Substitutions in a nanobody designed against a glutaredoxin domain-containing protein

Target, a glutaredoxin domain-containing protein: MKKLVKFEQPGCTPCAMVSNYLKEELNVPHESVDVTVHPEFAAHYELASVPTVLLLEVAKQEDVIGEELGRSIKFNPEELDELVEKLRS

Starting nanobody, numbered sequentially along the chain: EVQLVESGGGLVQPGGSLRLSCAASGFTYDYYYESWVRQAPGKGLEWIGVIDDGGGTEYNPSLKSLVTISRDNSKNTLYLQMNSLRAEDTATYYCARIDIYDEGDLYYLSVIWGQGTTVTVSS

Predicted structure:
């Protein structure tokens, strides 16, 4: 199954902008993961920055480890639009 | 860049206690988080807890009663105290450090892992 996961940290204003865009403009759900709590996910996906949004193929809805289908960094509406198109395809 | 070395692993009996250390060396940033993570044989990584540079901690709820994370800034060393150990706590234990710096529209991360120290809980 496909899901969107946004990697973030405390106090990250651009992370909030990404969540707002996904909810208000694209009307899609996403999971938020704090990288300061989960360095293992940052290492697994080789994250260099937050916000980073991954489109994942996962075995179970609660999973955060899965196949990366696409990635968007910082607040980038064009990339987010593309991820959501892939999510819905 | 920072290097992390875990130590203190070994064989311990069920019900026992153990303190792991994670010594940091090299250049450091002022704004960082340090974590303990473990991996049991044949399993995925399991987050244990995190400590920030001000001493604030947060723990995995399932492990909260068994572990305590602390730091000795004079030795640049992170500790994990584990109590009432069980066979299921057998794992390789890793420390990790996340250095963060704010660039306005983006927060850059530098994640550094130690090599791990193995804890075996067995009769």
């Amino acid at each position: 199954m496909k899901k969107l996961v946004k990697f973030e940290q405390p106090g990250c204003t651009p992370c909030a902008m990404v969540s707002n865009y996904l909810k208000e403009e694209l009307n899609v759900p996403h999971e938020s993961v704090d990288v300061t709590v989960h360095p293992e996910f940052a290492a697994h996906y080789e994250l260099a920055s937050v916000p980073t949004v991954l489109l994942l193929e996962v075995a179970k809805q609660e999973d955060v480890i899965g196949e990366e289908l696409g990635r968007s960094i910082k607040f980038n509406p064009e990339e987010l639009d593309e991820l959501v198109e892939k999510l819905r395809s | 860049e920072v290097q992390l070395v875990e130590s203190g692993g070994g064989l311990v009996q069920p019900g026992g206690s153990l303190r792991l250390s994670c010594a940091a060396s090299g250049f450091t940033y002022d704004y960082y988080y340090e974590s303990w993570v473990r991996q049991a044989p044949g399993k995925g990584l399991e987050w244990i807890g995190v400590i920030d540079d001000g001493g604030g901690t947060e723990y995995n709820p399932s492990l909260k009663s068994l572990v305590t994370i602390s730091r000795d800034n004079s030795k640049n060393t992170l500790y994990l105290q584990m109590n009432s150990l069980r066979a299921e706590d057998t794992a390789t234990y890793y420390c990790a450090r996340i250095d963060i710096y704010d660039e306005g529209d983006l927060y850059y991360l530098s994640v550094i892992w130690g090599q791990g120290t193995t804890v075996t809980v067995s009769s």

All structures and outcomes described here are computed predictions, and none is an experimental measurement.

1. Y107K, in CDR3, underperforms in silico against the starting nanobody, which remains the reference (the best design so far). Binder Y107 lies against target Q9, C12, P14 and V50, hydrogen bonds to the backbone of target G11, and pairs its main chain with that of target V50. With lysine, the complex cannot be placed reliably, suggesting that a flexible, charged side chain suits this partly nonpolar site poorly.

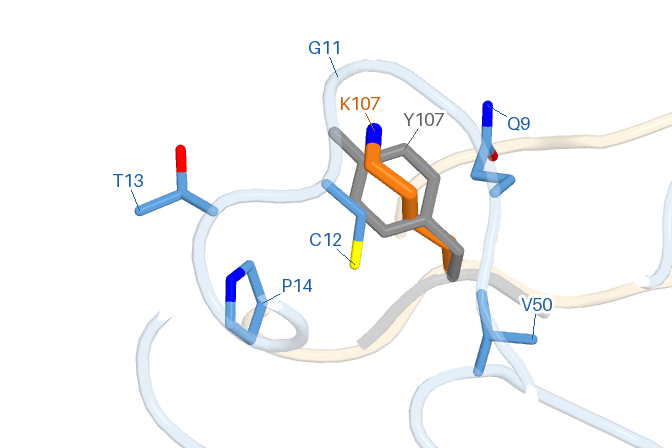
Y107K with target Q9, G11, C12, T13, P14 and V50; close-ups show the old side chain in gray, the new one in orange and target residues in blue. In every panel, a dashed line is a polar contact in that particular model; a bond that most other predictions lack is treated as absent in the text.

2. D53S+G104T, spanning CDR2 and CDR3, underperforms and is dropped. Binder position 53 has no consistent contact with the target as either residue. Binder G104 grazes target P14, and threonine loses that touch. The loop may benefit from the backbone freedom of glycine, but the mutant does not separate the two substitutions.

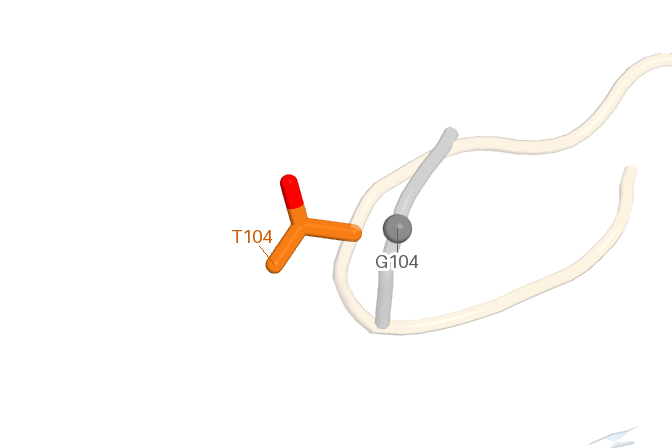
G104T, with no target residue near enough to be drawn.

3. The CDR3 mutant L109M underperforms the reference. Binder L109 nestles against target V35, A48, S49 and V50 and forms a main-chain hydrogen bond with A48, whereas the mutant has no dependable binding geometry. Because methionine is also hydrophobic, the shape of the side chain probably matters here as well as its nonpolar character.

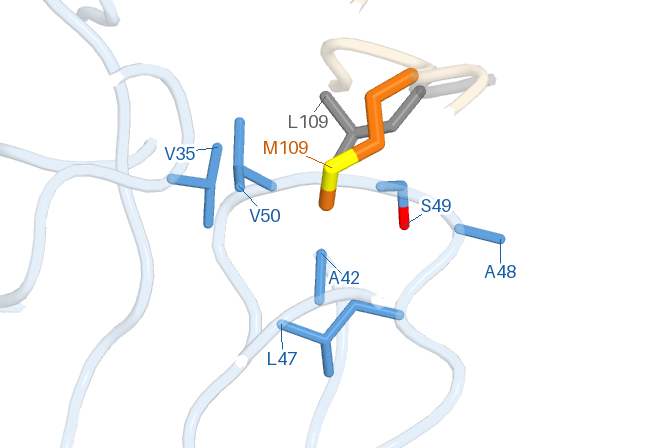
L109M amid target V35, A42, L47, A48, S49 and V50.

4. Y33L+S35A+L106V, in CDR1 and CDR3, also underperforms. Binder L33 still meets target T36, but A35 only skims target P39, where serine packed, and V106 keeps target K74 while losing S49. Elsewhere, binder W47 loses its hydrogen bond to the target V37 backbone, and other contacts are traded around target P39, E40 and S49. Smaller side chains may fill the interface less well, though no single substitution can be blamed.

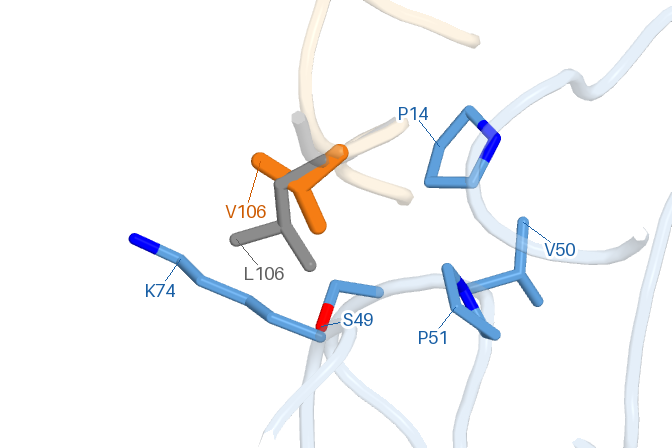
L106V beside target P14, S49, V50, P51 and K74.

5. V111L, near the end of CDR3, outperforms the reference in silico and replaces it. Binder V111 only brushes target P39 and A42, while leucine settles against target A42 and A43. The extra carbon plausibly gives the reach needed to cover these small, nonpolar helix residues.

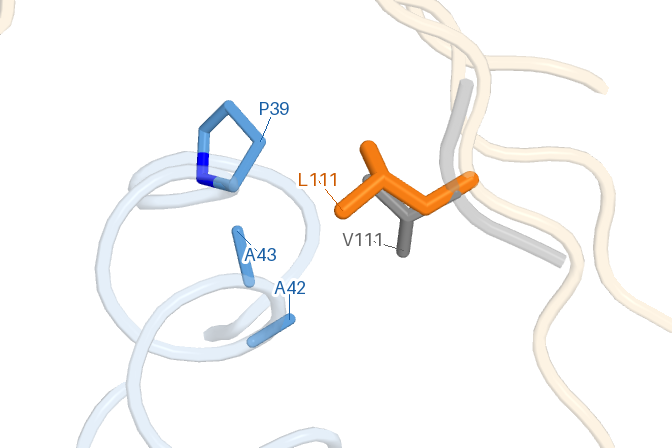
V111L facing target P39, A42 and A43.

6. E58R+G104S, in CDR2 and CDR3, underperforms the new reference. The marginal contacts of binder E58 with target V37 and of binder G104 with target P14 both disappear. A salt bridge forms between binder D105 and target K74 without yielding a net gain, and the contacts offer no clear reason for the decline.

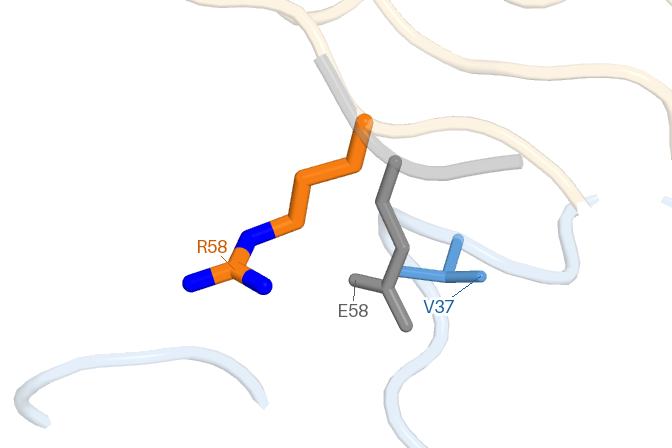
E58R next to target V37.

7. G104A+L111V, both in CDR3, underperforms by a wide margin. Returning binder position 111 to valine exchanges the packing against target A42 and A43 for glancing contact with P39 and A42, undoing the gain of mutant 5. Binder A104 also loses the light touch of glycine on target P14 and may add to the cost, although its share is not isolated.

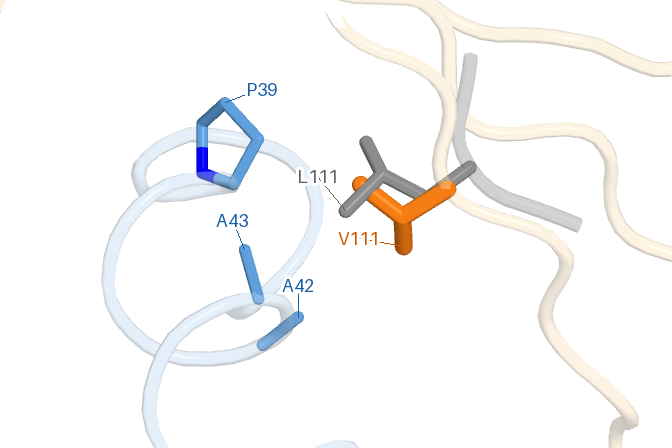
L111V facing target P39, A42 and A43.

8. With A96Y+Y108I in CDR3, the design underperforms. Binder position 96 rests on target P39 as either residue, and position 108 stays at the fringe of target A48 and S49. However, binder S35 and I98 lose target P39, and binder Y107 loses target P14. In return, I98 reaches target V35 and binder D105 pairs with target K74. The bulky tyrosine may crowd its neighbours away from P39, but an effect of Y108I cannot be excluded.

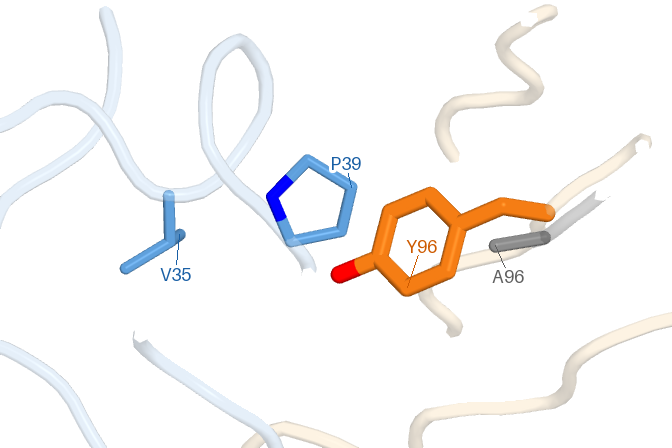
A96Y alongside target V35 and P39.

9. Y33F+Y107G+L109Q, in CDR1 and CDR3, strongly underperforms in silico. In the reference, binder Y33 covers target T36, while Y107 and L109 pack around target V50 and bond to the backbone of its loop. The mutant yields no reliable complex. Removing the side chain at 107 and making 109 polar probably strips away nonpolar packing, in keeping with the sensitivity of both positions in mutants 1 and 3.

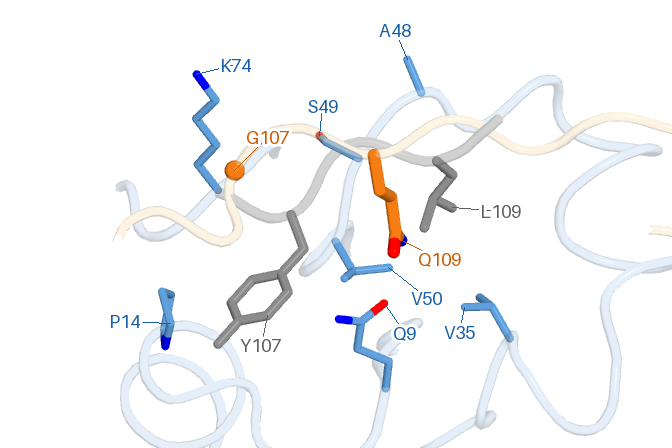
Y107G+L109Q with target Q9, P14, V35, A48, S49, V50 and K74.

10. The CDR3 mutant I98N+D105P+L109V likewise underperforms heavily. Beforehand, binder I98 sits against target P39, D105 lightly touches target P14, P51 and K74, and L109 engages target V35 and A48 to V50. Afterwards, the placement is too uncertain to assign contacts. Polarity at 98, a constrained backbone at 105 and shorter reach at 109 could each contribute.

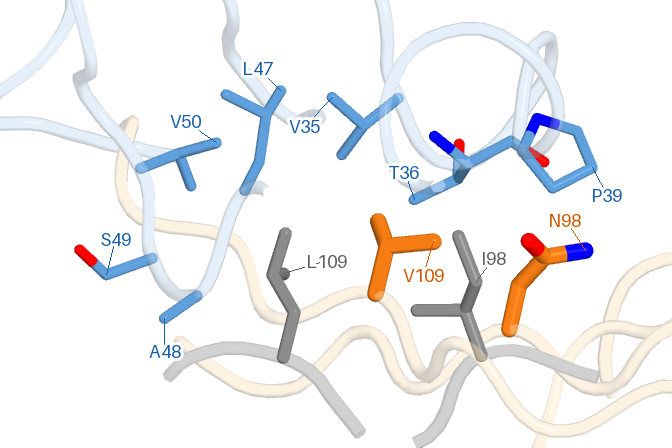
L109V and I98N, overlaid on the reference pose, with target V35, T36, P39 and L47 to V50.

11. G56S+I100V+Y108R, in CDR2 and CDR3, outperforms the reference, and all three substitutions are carried forward. Binder position 56 makes no lasting contact before or after. V100 only grazes target Q9 and T36, where isoleucine packed against Q9, and R108 remains marginal to target A48 and S49. Binder Y107 loses target P14, and binder D105 gains the salt bridge to target K74. That bridge also appears in underperforming mutants 6 and 8, so it does not explain the gain by itself.

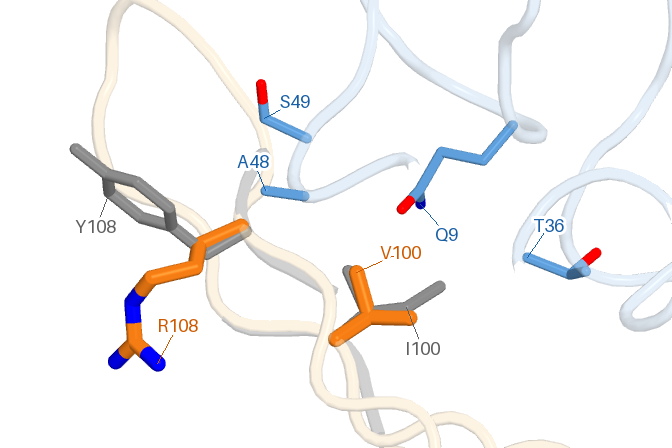
I100V+Y108R near target Q9, T36, A48 and S49.

12. Y29A+D53S, in CDR1 and CDR2, outperforms in silico and becomes the reference. Neither position holds a stable contact with the target, before or after. Elsewhere, binder V100 and Y107 gain packing against target Q9 and G11, while binder S35, W47 and V50 lose it against target P39, H38 and V37, respectively. The benefit is presumably indirect, perhaps through loop conformation. D53S is also part of underperforming mutant 2, so it cannot be credited on its own.

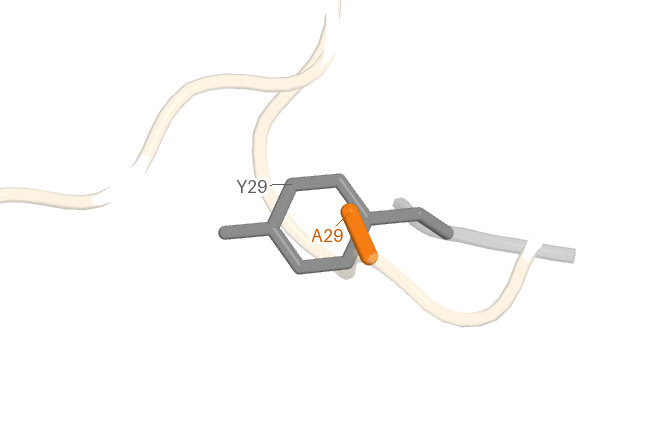
Y29A, with no target residue within drawing distance.

13. Y107V, in CDR3, performs on a par with the reference and is not adopted. Valine preserves the packing against target Q9, C12 and V50 and the main-chain bond to V50, but loses both packing and hydrogen bonding at target G11. Binder V100 also parts from target Q9, and W113 from target A43. Set beside Y107K, this suggests that nonpolar packing and backbone pairing matter more at 107 than the ring or its hydroxyl.

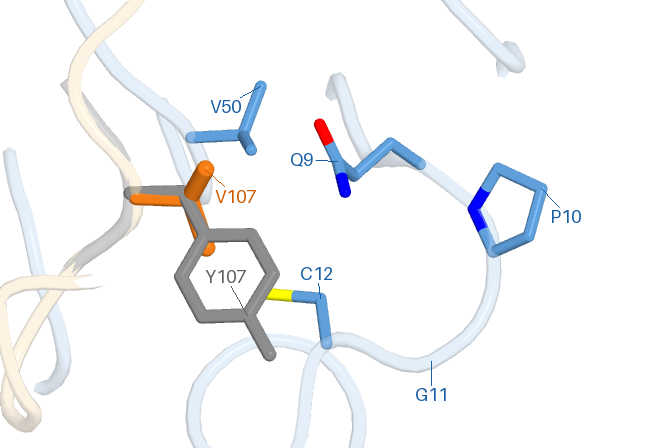
Y107V with target Q9, P10, G11, C12 and V50.

14. I98N+R108L, both in CDR3, underperforms by a large margin. Binder I98 lies against target V35 in this reference, whereas asparagine makes only faint contact with target Q9, V35 and T36. Position 108 stays peripheral to target A48 and S49. Lost hydrophobic packing at 98 is a plausible cause and agrees with mutant 10, though removing the arginine may also count.

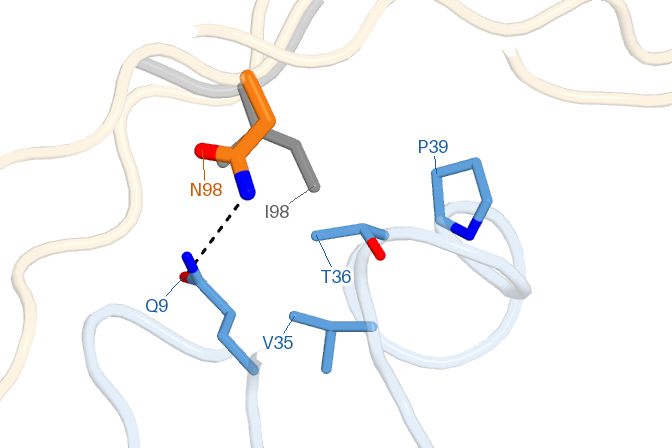
I98N near target Q9, V35, T36 and P39.

15. The CDR3 substitution L111I roughly matches the reference, which keeps its leucine. Binder L111 now spans target P39, A42 and A43, while isoleucine retains only A42. Binder S35 gains a hydrogen bond to the target T36 backbone, and Y107 loses packing against target G11. Either isomer appears adequate on this helix, where the smaller valine fares worse than leucine.

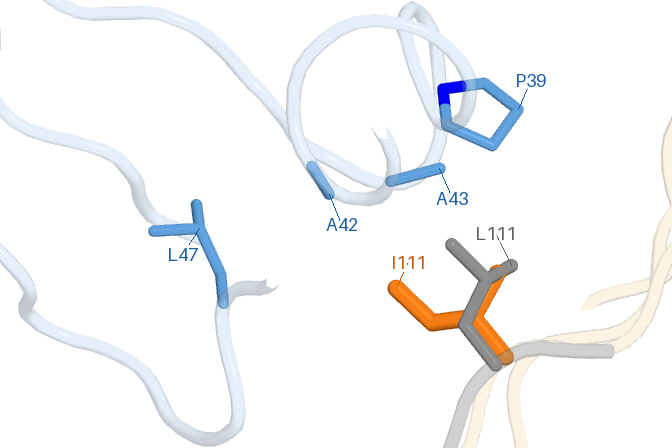
L111I beside target P39, A42, A43 and L47.

16. Y33K, in CDR1, is about level with the reference in silico and is not retained. Lysine keeps the contact with target T36, adds target V37 and forms a salt bridge with target D34. Binder S35 and W47 gain contacts along target V37 to P39, but Y107, L111 and W113 lose packing against target G11, A42 and E40, respectively. The gains and losses may cancel, so an added charge pair need not improve a design.

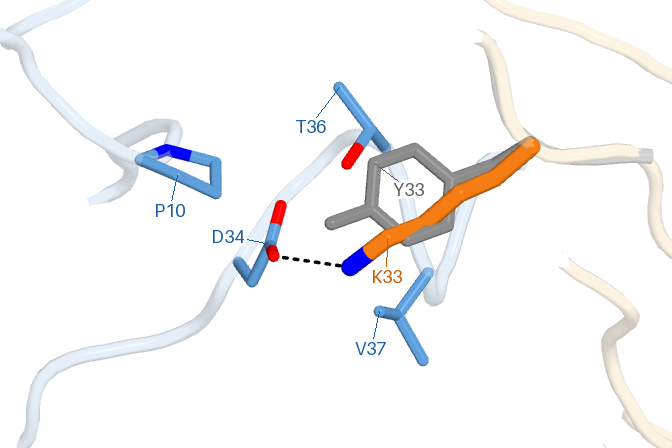
Y33K with target P10, D34, T36 and V37, the old binder being overlaid on the new pose.

17. I98M+L106Y+L109Y, all in CDR3, underperforms and leaves the reference unchanged. Binder M98 adds target T36 to V35, and Y106 keeps target S49 and K74. Y109 retains the main-chain bond to target A48, shifts packing from A48 to V35 and hydrogen bonds to target Q9. However, binder V100 loses Q9, D105 loses its salt bridge to K74, and Y107 loses its hydrogen bond to target G11. The bulkier loop may gain local contacts at the expense of neighbouring ones.

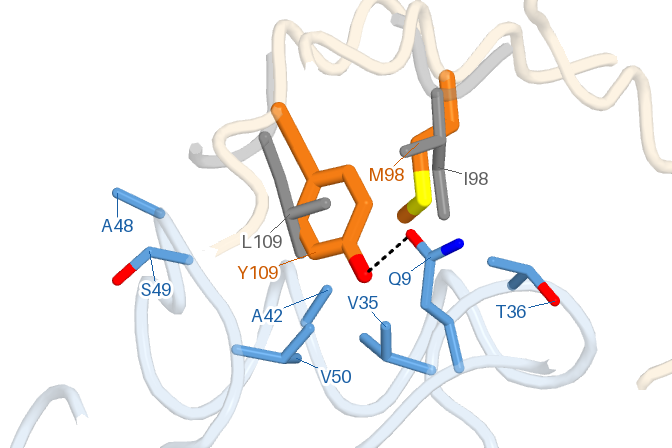
L109Y and I98M among target Q9, V35, T36, A42, A48, S49 and V50.

The best design overall is mutant 12, which carries Y29A+D53S+G56S+I100V+Y108R+V111L. It far outperforms the starting nanobody in silico, and its interface is predicted with confidence.

Final sequence: EVQLVESGGGLVQPGGSLRLSCAASGFTADYYYESWVRQAPGKGLEWIGVIDSGGSTEYNPSLKSLVTISRDNSKNTLYLQMNSLRAEDTATYYCARIDVYDEGDLYRLSLIWGQGTTVTVSS

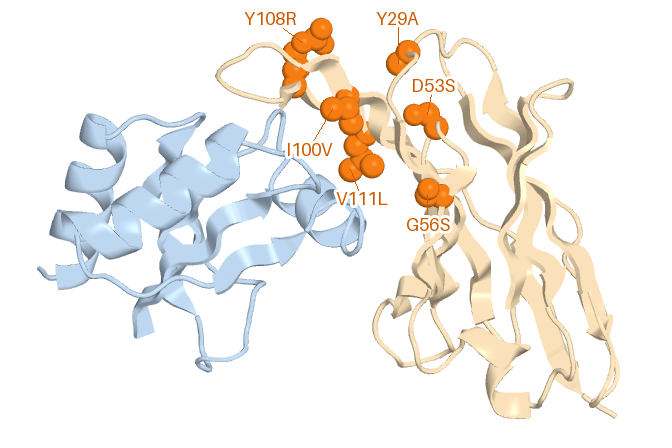
The whole final complex, with the target in pale blue, the binder in pale orange and side chains that differ from the start as orange spheres.

The predictions favor a binder whose CDR3 pairs its backbone with target A48 and V50, through positions 109 and 107, and surrounds those bonds with nonpolar packing. Leucine is the preferred residue among those tried at 109, while 107 accepts tyrosine or valine. At 111, leucine or isoleucine suits the target helix around A42, and V111L is the only gain traced to a single substitution. Isoleucine at 98, against target V35, and glycine at 104 also appear worth keeping, although the evidence comes from combined substitutions.

Around this core, the modelled interface places binder L106 against target S49 and K74, acidic D105 opposite K74, and Y31 and V100 at target Q9. Tyrosine and lysine serve about equally at binder position 33, beside target T36. Binder A96 and the hydrophobic framework residues L45, W47 and W113 together cover target V37, P39, E40 and A43. The predictions disfavor lysine at 107, methionine at 109 and valine at 111, and, less directly, polar residues at 98 or 109 and enlarging positions 106 and 109 together.